Designing a minibinder against a stress responsive A/B barrel domain

The target was the stress responsive A/B barrel domain from Ferrithrix thermotolerans.

Target sequence: MEAPHGGCNDLPDIEPTEKGWAVITHCALFSFQDGTSEEDVRRLSDALSHLPDLIPEIKGFRHGTGANLPTTTSDYGVVVEFESLDDYKIYASHPEHLKAIEQYLKPILKERSAIQFEH

Starting minibinder: GLFYYDGEPYPPAEVFNLDSPNPDDPVPGKYAALLERRYVEVVDYESGREWEYPAEIEFYEDYLEGYAEDDYGYRWRIRIYLEDLLKYSI

Co-folded model of the target and the binder:
């Protein structure tokens, strides 16, 4: 009985190298409900800023309000990087992530688009 | 959606008793759970009882599962479906 795959037992592509090997990027774009205040958005932003300190699986985290350019179609963006899809699933189910969603995002959210992709 | 227990959001969960006659059938009831890398916390929504055990987390395409042994040696699986987590994910 053997594990002959080059996956988990032989993964030279994930060997520690000079580069970070965040292989999953999660991107989300939000549009907010009419009447959302600047203070509501600041509360969300503050909560999100703490997630990297609370969730070790986060390997990259960028977020912010839209730049309000003519080509900008959403109100807020989030980009999160992980070393694996399993780590993304831990993030998705993490108590601190769930609290931020319920307390700060869900009350002001109108629309959400998201993608997870490998690179 | 999520259930609230003591003011905190918990995803719904299915609970399986691996030492029961029907280990592949979920235990009847309404449960919610949090799965962390090293343990699981489960709330029985109908009774309000909660319990926490060291757990190993297993990842599947559509769900996560915690495997835990209780103080009596019974073996449990706690399953959370990704579709229950992801509607509003940041």

Every structure and every change in binding described here was predicted by computation, and none was measured.

Round 1. F59N with E61Q was predicted to be deleterious. In a binder loop, Phe59 had rested against the target's Asp86, Lys89 and Ile90, while Glu61 only grazed Lys89. The variant could not be placed reliably on the target. Trading a broad hydrophobic ring for a small amide was the likelier cause, and the starting sequence remained the working design.

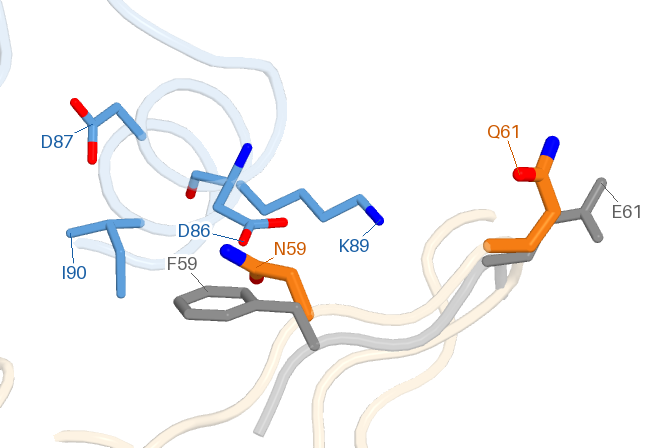
F59N and E61Q laid onto the earlier pose near target Asp86, Lys89 and Ile90, with old side chains gray, new ones orange and target residues blue. Each close-up shows one of several predicted models, with close polar atoms joined by dashes; some don't hold up in repeat predictions, and the text doesn't count them.

Round 2. Together, L2Y and R37L were expected to hurt, and were dropped. The binder's loop residue Leu2 had touched target Leu98 and Glu102, and its Arg37, also in a loop, had formed salt bridges with target Glu57 and Asp87. No trustworthy complex emerged. Leucine cannot pair with those acids, though the bulkier tyrosine may also have mattered.

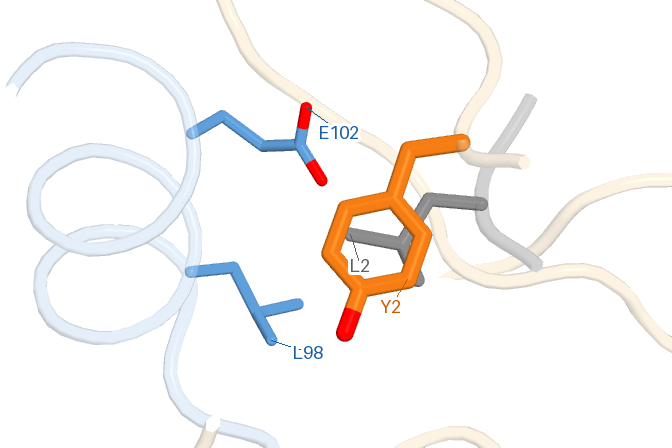
L2Y beside target Leu98 and Glu102.

Round 3. P11W and K87Q, both in binder loops, came out as neutral in the prediction. Trp11 kept the proline's contact with target Leu98 and also reached Ser93, hydrogen bonding to its backbone. Gln87 lost the lysine's faint contact with target Arg112, and a hydrogen bond from binder Ser89 to that arginine disappeared. Gains and losses may have cancelled, and neither substitution was kept.

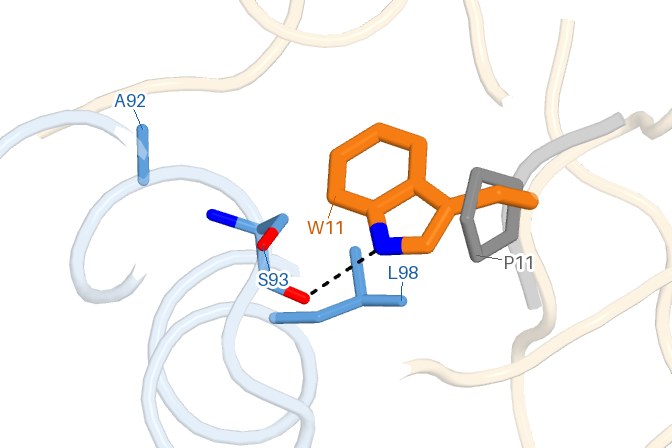
P11W with target Ala92, Ser93 and Leu98.

Round 4. Pairing P9Q with F59N was predicted to be deleterious. Pro9, on the binder's second strand, had lain against target Leu98, Lys99 and Glu102. With polar amides replacing both it and Phe59, the model found no dependable pose. This second setback involving Asn59 suggested that the position needed a nonpolar side chain, although the substitution was never tested alone.

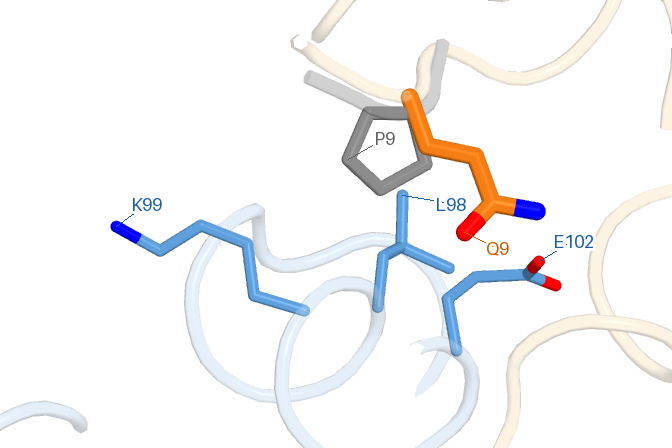
P9Q laid onto the earlier pose, near target Leu98, Lys99 and Glu102.

Round 5. E36R and F59M were expected to help, and the pair entered the working design. On the binder's fourth strand, Glu36 had met target Pro95, whereas Arg36 just brushed target Ile90. Met59 settled against target Tyr88 and Lys89, giving up the ring's contacts with Asp86 and Ile90. The binder shifted, bringing its Leu35 onto target Lys89 and Ile90, moving Pro9 from Leu98 to Pro95, and parting Tyr4 from Glu102. Flexible but still hydrophobic, methionine may have allowed a better fit along this helix, but the credit could not be divided.

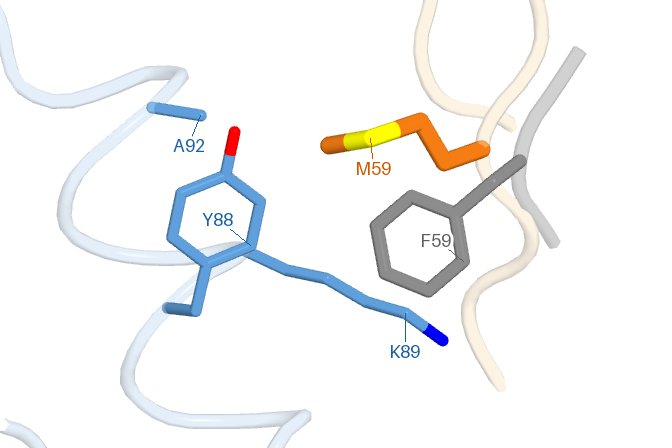
F59M with target Tyr88, Lys89 and Ala92, the old binder laid onto the new pose.

Round 6. The prediction for L35V with I90Q was strongly deleterious, and both were discarded. Ile90, the binder's C-terminal residue, had occupied a largely hydrophobic pocket formed by target Phe30, Leu48, Val78, His97, Ala100, Ile101 and Leu105, with its backbone hydrogen bonded to His26 and His97. The variant had no convincing pose. Burying a polar glutamine there would probably be costly, and the shorter valine may have weakened Leu35's hold on the target's Lys89 and Ile90.

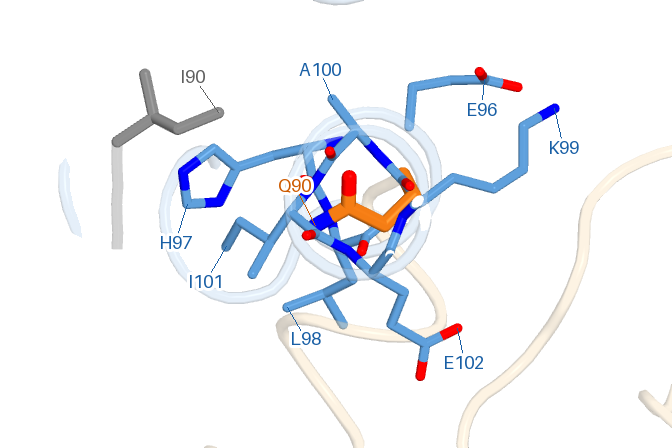
I90Q laid onto the earlier pose, with target residues Glu96 through Gln103.

Round 7. P9L plus N17R was predicted to be beneficial and was carried forward. Leu9 retained the proline's contact with target Lys99 but not with Pro95. Position 17, on the binder's third strand, made no lasting target contact as either residue. Elsewhere, the backbone of binder Ile90 gained a hydrogen bond to target Tyr91, and binder Ile57 lost packing against Lys89. These small changes offered no clear explanation for the gain.

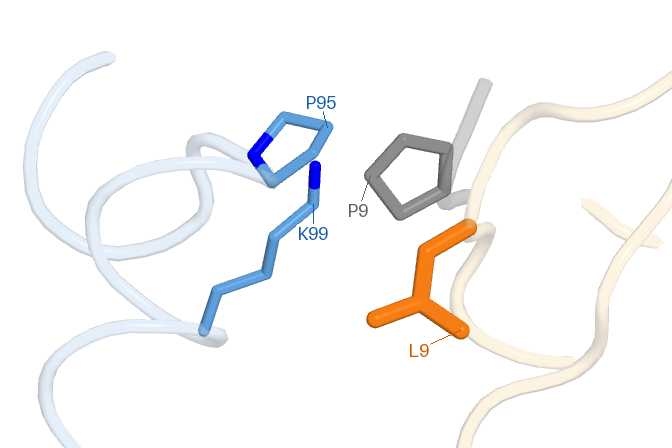
P9L next to target Pro95 and Lys99.

Round 8. A55S and G66V were also expected to help, and joined the working design. Neither position, one in a binder loop and the other on its seventh strand, engaged the target before or after. Even so, binder Arg37 gained a salt bridge with target Glu83 while nearing the like-charged Lys59, and Pro11 met target Leu98. Binder Leu9, Leu35 and Leu85 lost contacts with Lys99, Lys89 and Leu98, respectively. The effect was presumably indirect, perhaps because valine suits a strand better than glycine does.

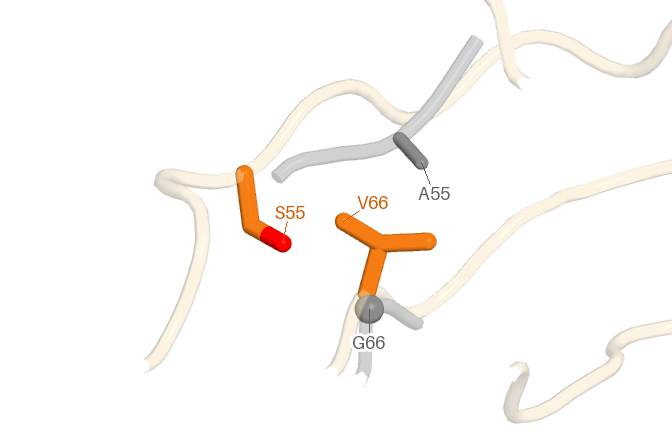
A55S and G66V, the old binder laid onto the new pose, with no target residue close enough to draw.

Round 9. Combining L2Q with L35R was expected to hurt badly. Binder Leu2 had been leaning on target Leu98, and Leu35 by now only skimmed target Ile90 and Ser93. The variant could not be docked with confidence and was set aside. Both substitutions removed hydrophobic surface, and Arg35 may also have brought positive charge too near target Lys89.

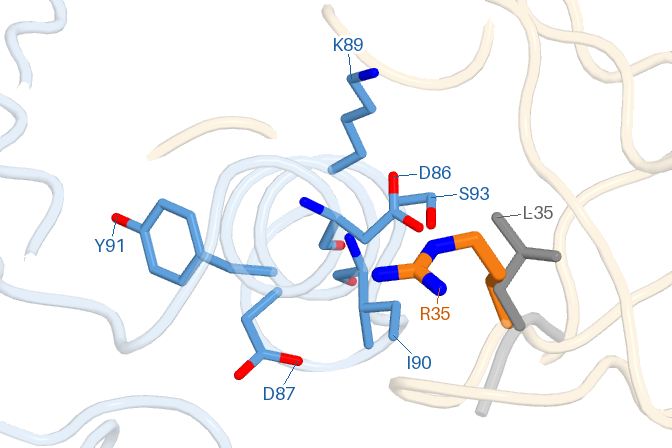
L35R laid onto the earlier pose, with target residues including Lys89, Ile90 and Ser93.

Round 10. E56R and Y88F, both in binder loops, were predicted to be highly deleterious and were not kept. Glu56 had lightly touched target Asp86, but Arg56 formed no stable contact despite its complementary charge. Phe88 lay against target Ile101, Lys106 and Leu109 just as the tyrosine had. Binder Leu86 lost its backbone hydrogen bond to Arg112, while Ser89 gained a bond to His97 and Leu85 regained Leu98. The contacts did not account for so large a drop.

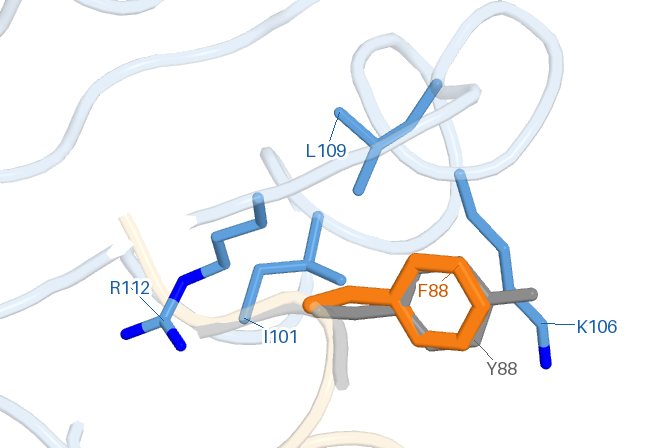
Y88F among target Ile101, Lys106, Leu109 and Arg112.

Round 11. A large loss in binding was predicted for L35Q with I57L, so the working design stood. Gln35 kept the leucine's marginal contacts. The binder's loop residue Ile57 had nestled against target Asp86, Lys89 and Ile90, with backbone hydrogen bonds to Asp86 and Lys89, but Leu57 kept only the packing against Lys89. The pose moved, and binder Arg37 exchanged target Glu83 for Glu57. Isoleucine's branch near the backbone may have held the loop in shape for those hydrogen bonds.

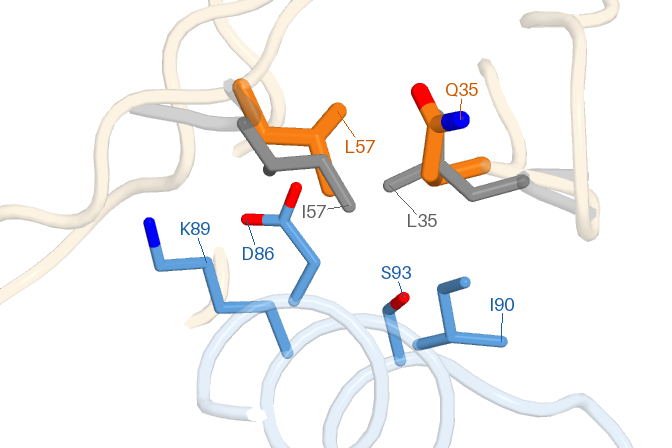
I57L and L35Q near target Asp86, Lys89, Ile90 and Ser93.

Round 12. L35Y and L64I were expected to hurt considerably and went no further. Tyr35 pressed more firmly on target Ile90 than the leucine had. On the binder's seventh strand, Leu64 had contacted target Lys89, whereas Ile64 met Ser93. The binder shifted, its Leu2 and Pro11 leaving target Leu98 while Leu85, Leu86 and Lys87 picked up contacts. The larger ring may have nudged it into a poorer position, though the contacts alone did not show why.

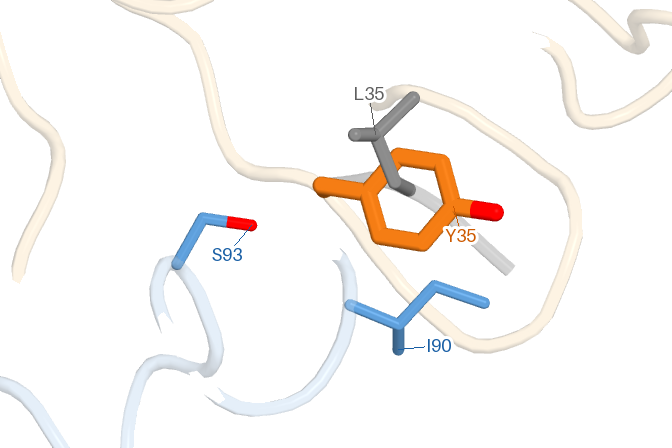
L35Y against target Ile90 and Ser93.

Round 13. The prediction for I57D with M59D was severely deleterious, and the variant was rejected without a credible pose. Binder Ile57 and Met59 had together covered target Asp86, Tyr88, Lys89 and Ile90. Aspartates might seem good partners for the lysine, but they removed the hydrophobic surface that could lie along its carbon chain, and probably repelled Asp86 as well.

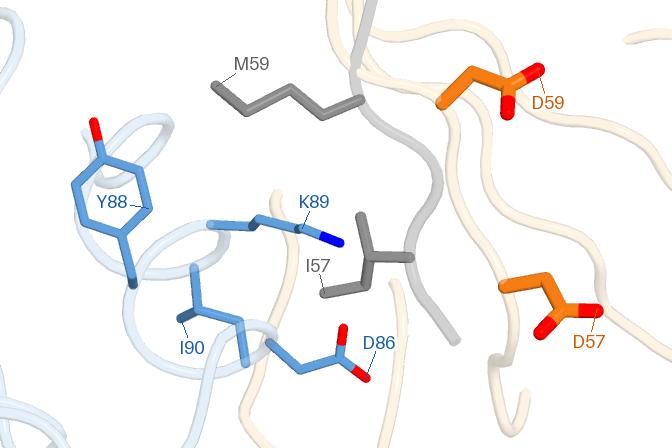
I57D and M59D laid onto the earlier pose, by target Asp86, Tyr88, Lys89 and Ile90.

Round 14. L86D and S89N, in the binder's C-terminal tail, were expected to hurt greatly and were not adopted. Leu86 and Ser89 had each hydrogen bonded through the backbone to target Arg112. The variant's placement was too uncertain to reveal new contacts. Backbone bonds depend on the path of the chain, which a new charge or a larger side chain beside the pocket could have disturbed.

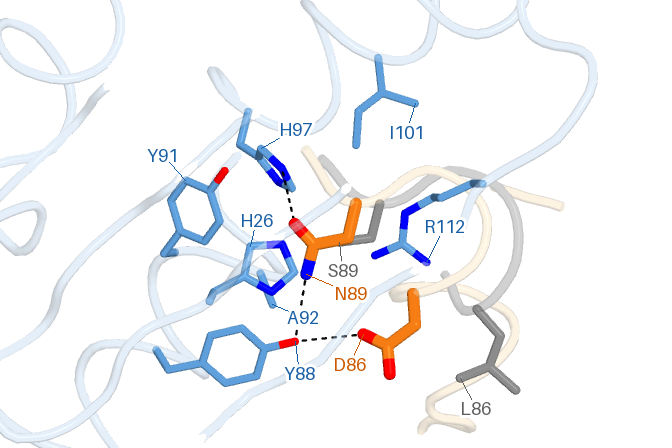
S89N and L86D with target residues including His26, His97 and Arg112.

Round 15. L2W with I90F was predicted to be strongly deleterious, leaving the working design unchanged. Aromatic rings replaced binder Leu2, which had touched target Leu98, and binder Ile90, which had filled the pocket. No reliable complex resulted. Taken with round 6, this suggested that the pocket was selective for shape as well as hydrophobicity, although the tryptophan could have shared the blame.

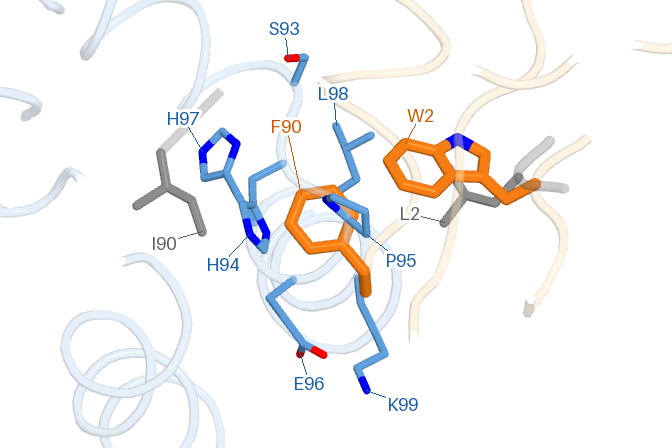
I90F and L2W laid onto the earlier pose, with target residues Ser93 through Lys99.

Round 16. Y4F and L82F were predicted to be beneficial, and both were kept. Position 4, on the binder's first strand, had no persistent target contact before or after. In a binder loop, Phe82 covered target Ser93 and Leu98 as the leucine had, perhaps more fully. Binder Leu85 gained contact with Leu98, Leu86 with Ala92, and the Lys87 backbone with Arg112, while Leu2 and Pro11 left Leu98 and Leu64 left Lys89. Similar shifts had accompanied the loss in round 12, so they could not explain the gain by themselves.

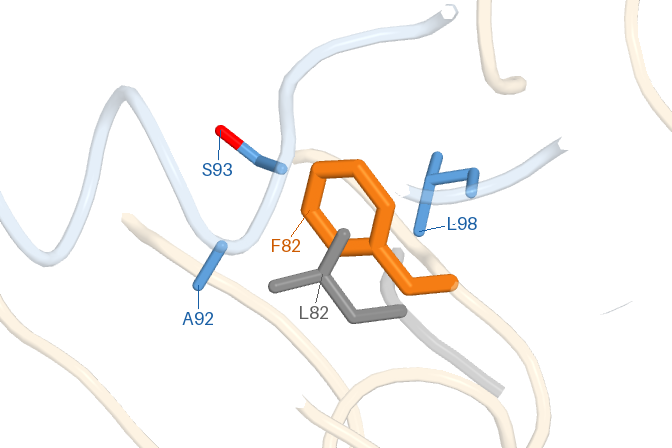
L82F with target Ala92, Ser93 and Leu98.

The design from round 16 was the best overall, carrying Y4F, P9L, N17R, E36R, A55S, F59M, G66V and L82F. It was predicted to bind far better than the starting design, with a confidently modelled interface.

Final sequence: GLFFYDGELYPPAEVFRLDSPNPDDPVPGKYAALLRRRYVEVVDYESGREWEYPSEIEMYEDYLEVYAEDDYGYRWRIRIYFEDLLKYSI

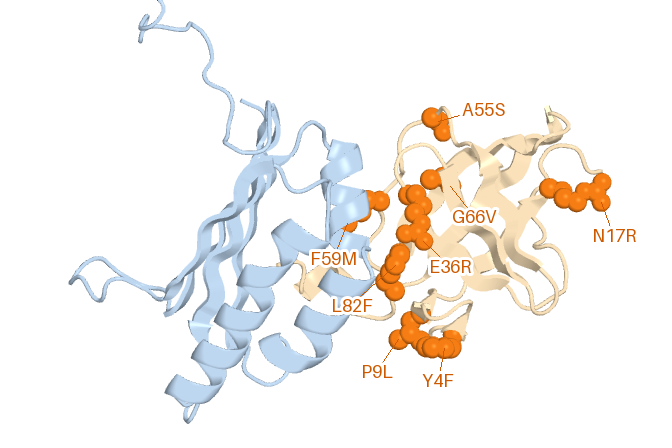
The final complex, with the target pale blue, the binder pale orange and side chains that differ from the start as orange spheres.

The predictions favored a binder whose tail reached into the target's hydrophobic pocket. That meant a branched aliphatic Ile90 among target Phe30, Leu48, Val78, Ile101 and Leu105, and backbone hydrogen bonds from the tail to His26, His97 and Arg112. Beside it, binder Tyr88 lay against target Ile101, Lys106 and Leu109, and binder Asp84 paired with Lys106.

Along the target helix running from Asp86 to Ser93, the predictions favored nonpolar binder side chains, with isoleucine at 57 and methionine at 59. Binder Phe82 and Leu85 covered target Leu98, Leu34 met Pro95, and a positive Arg37 answered the acidic Glu83 and Asp87.

Since substitutions came in pairs, the warnings were less certain for any single position. The predictions disfavored variants with a polar or aromatic residue at binder position 90, small polar or acidic residues at 57 and 59, or an acidic 86 alongside a larger 89. Every variant that replaced binder Leu2, Leu35 or Arg37 also fared worse, and even the conservative I57L and Y88F belonged to pairs expected to hurt badly.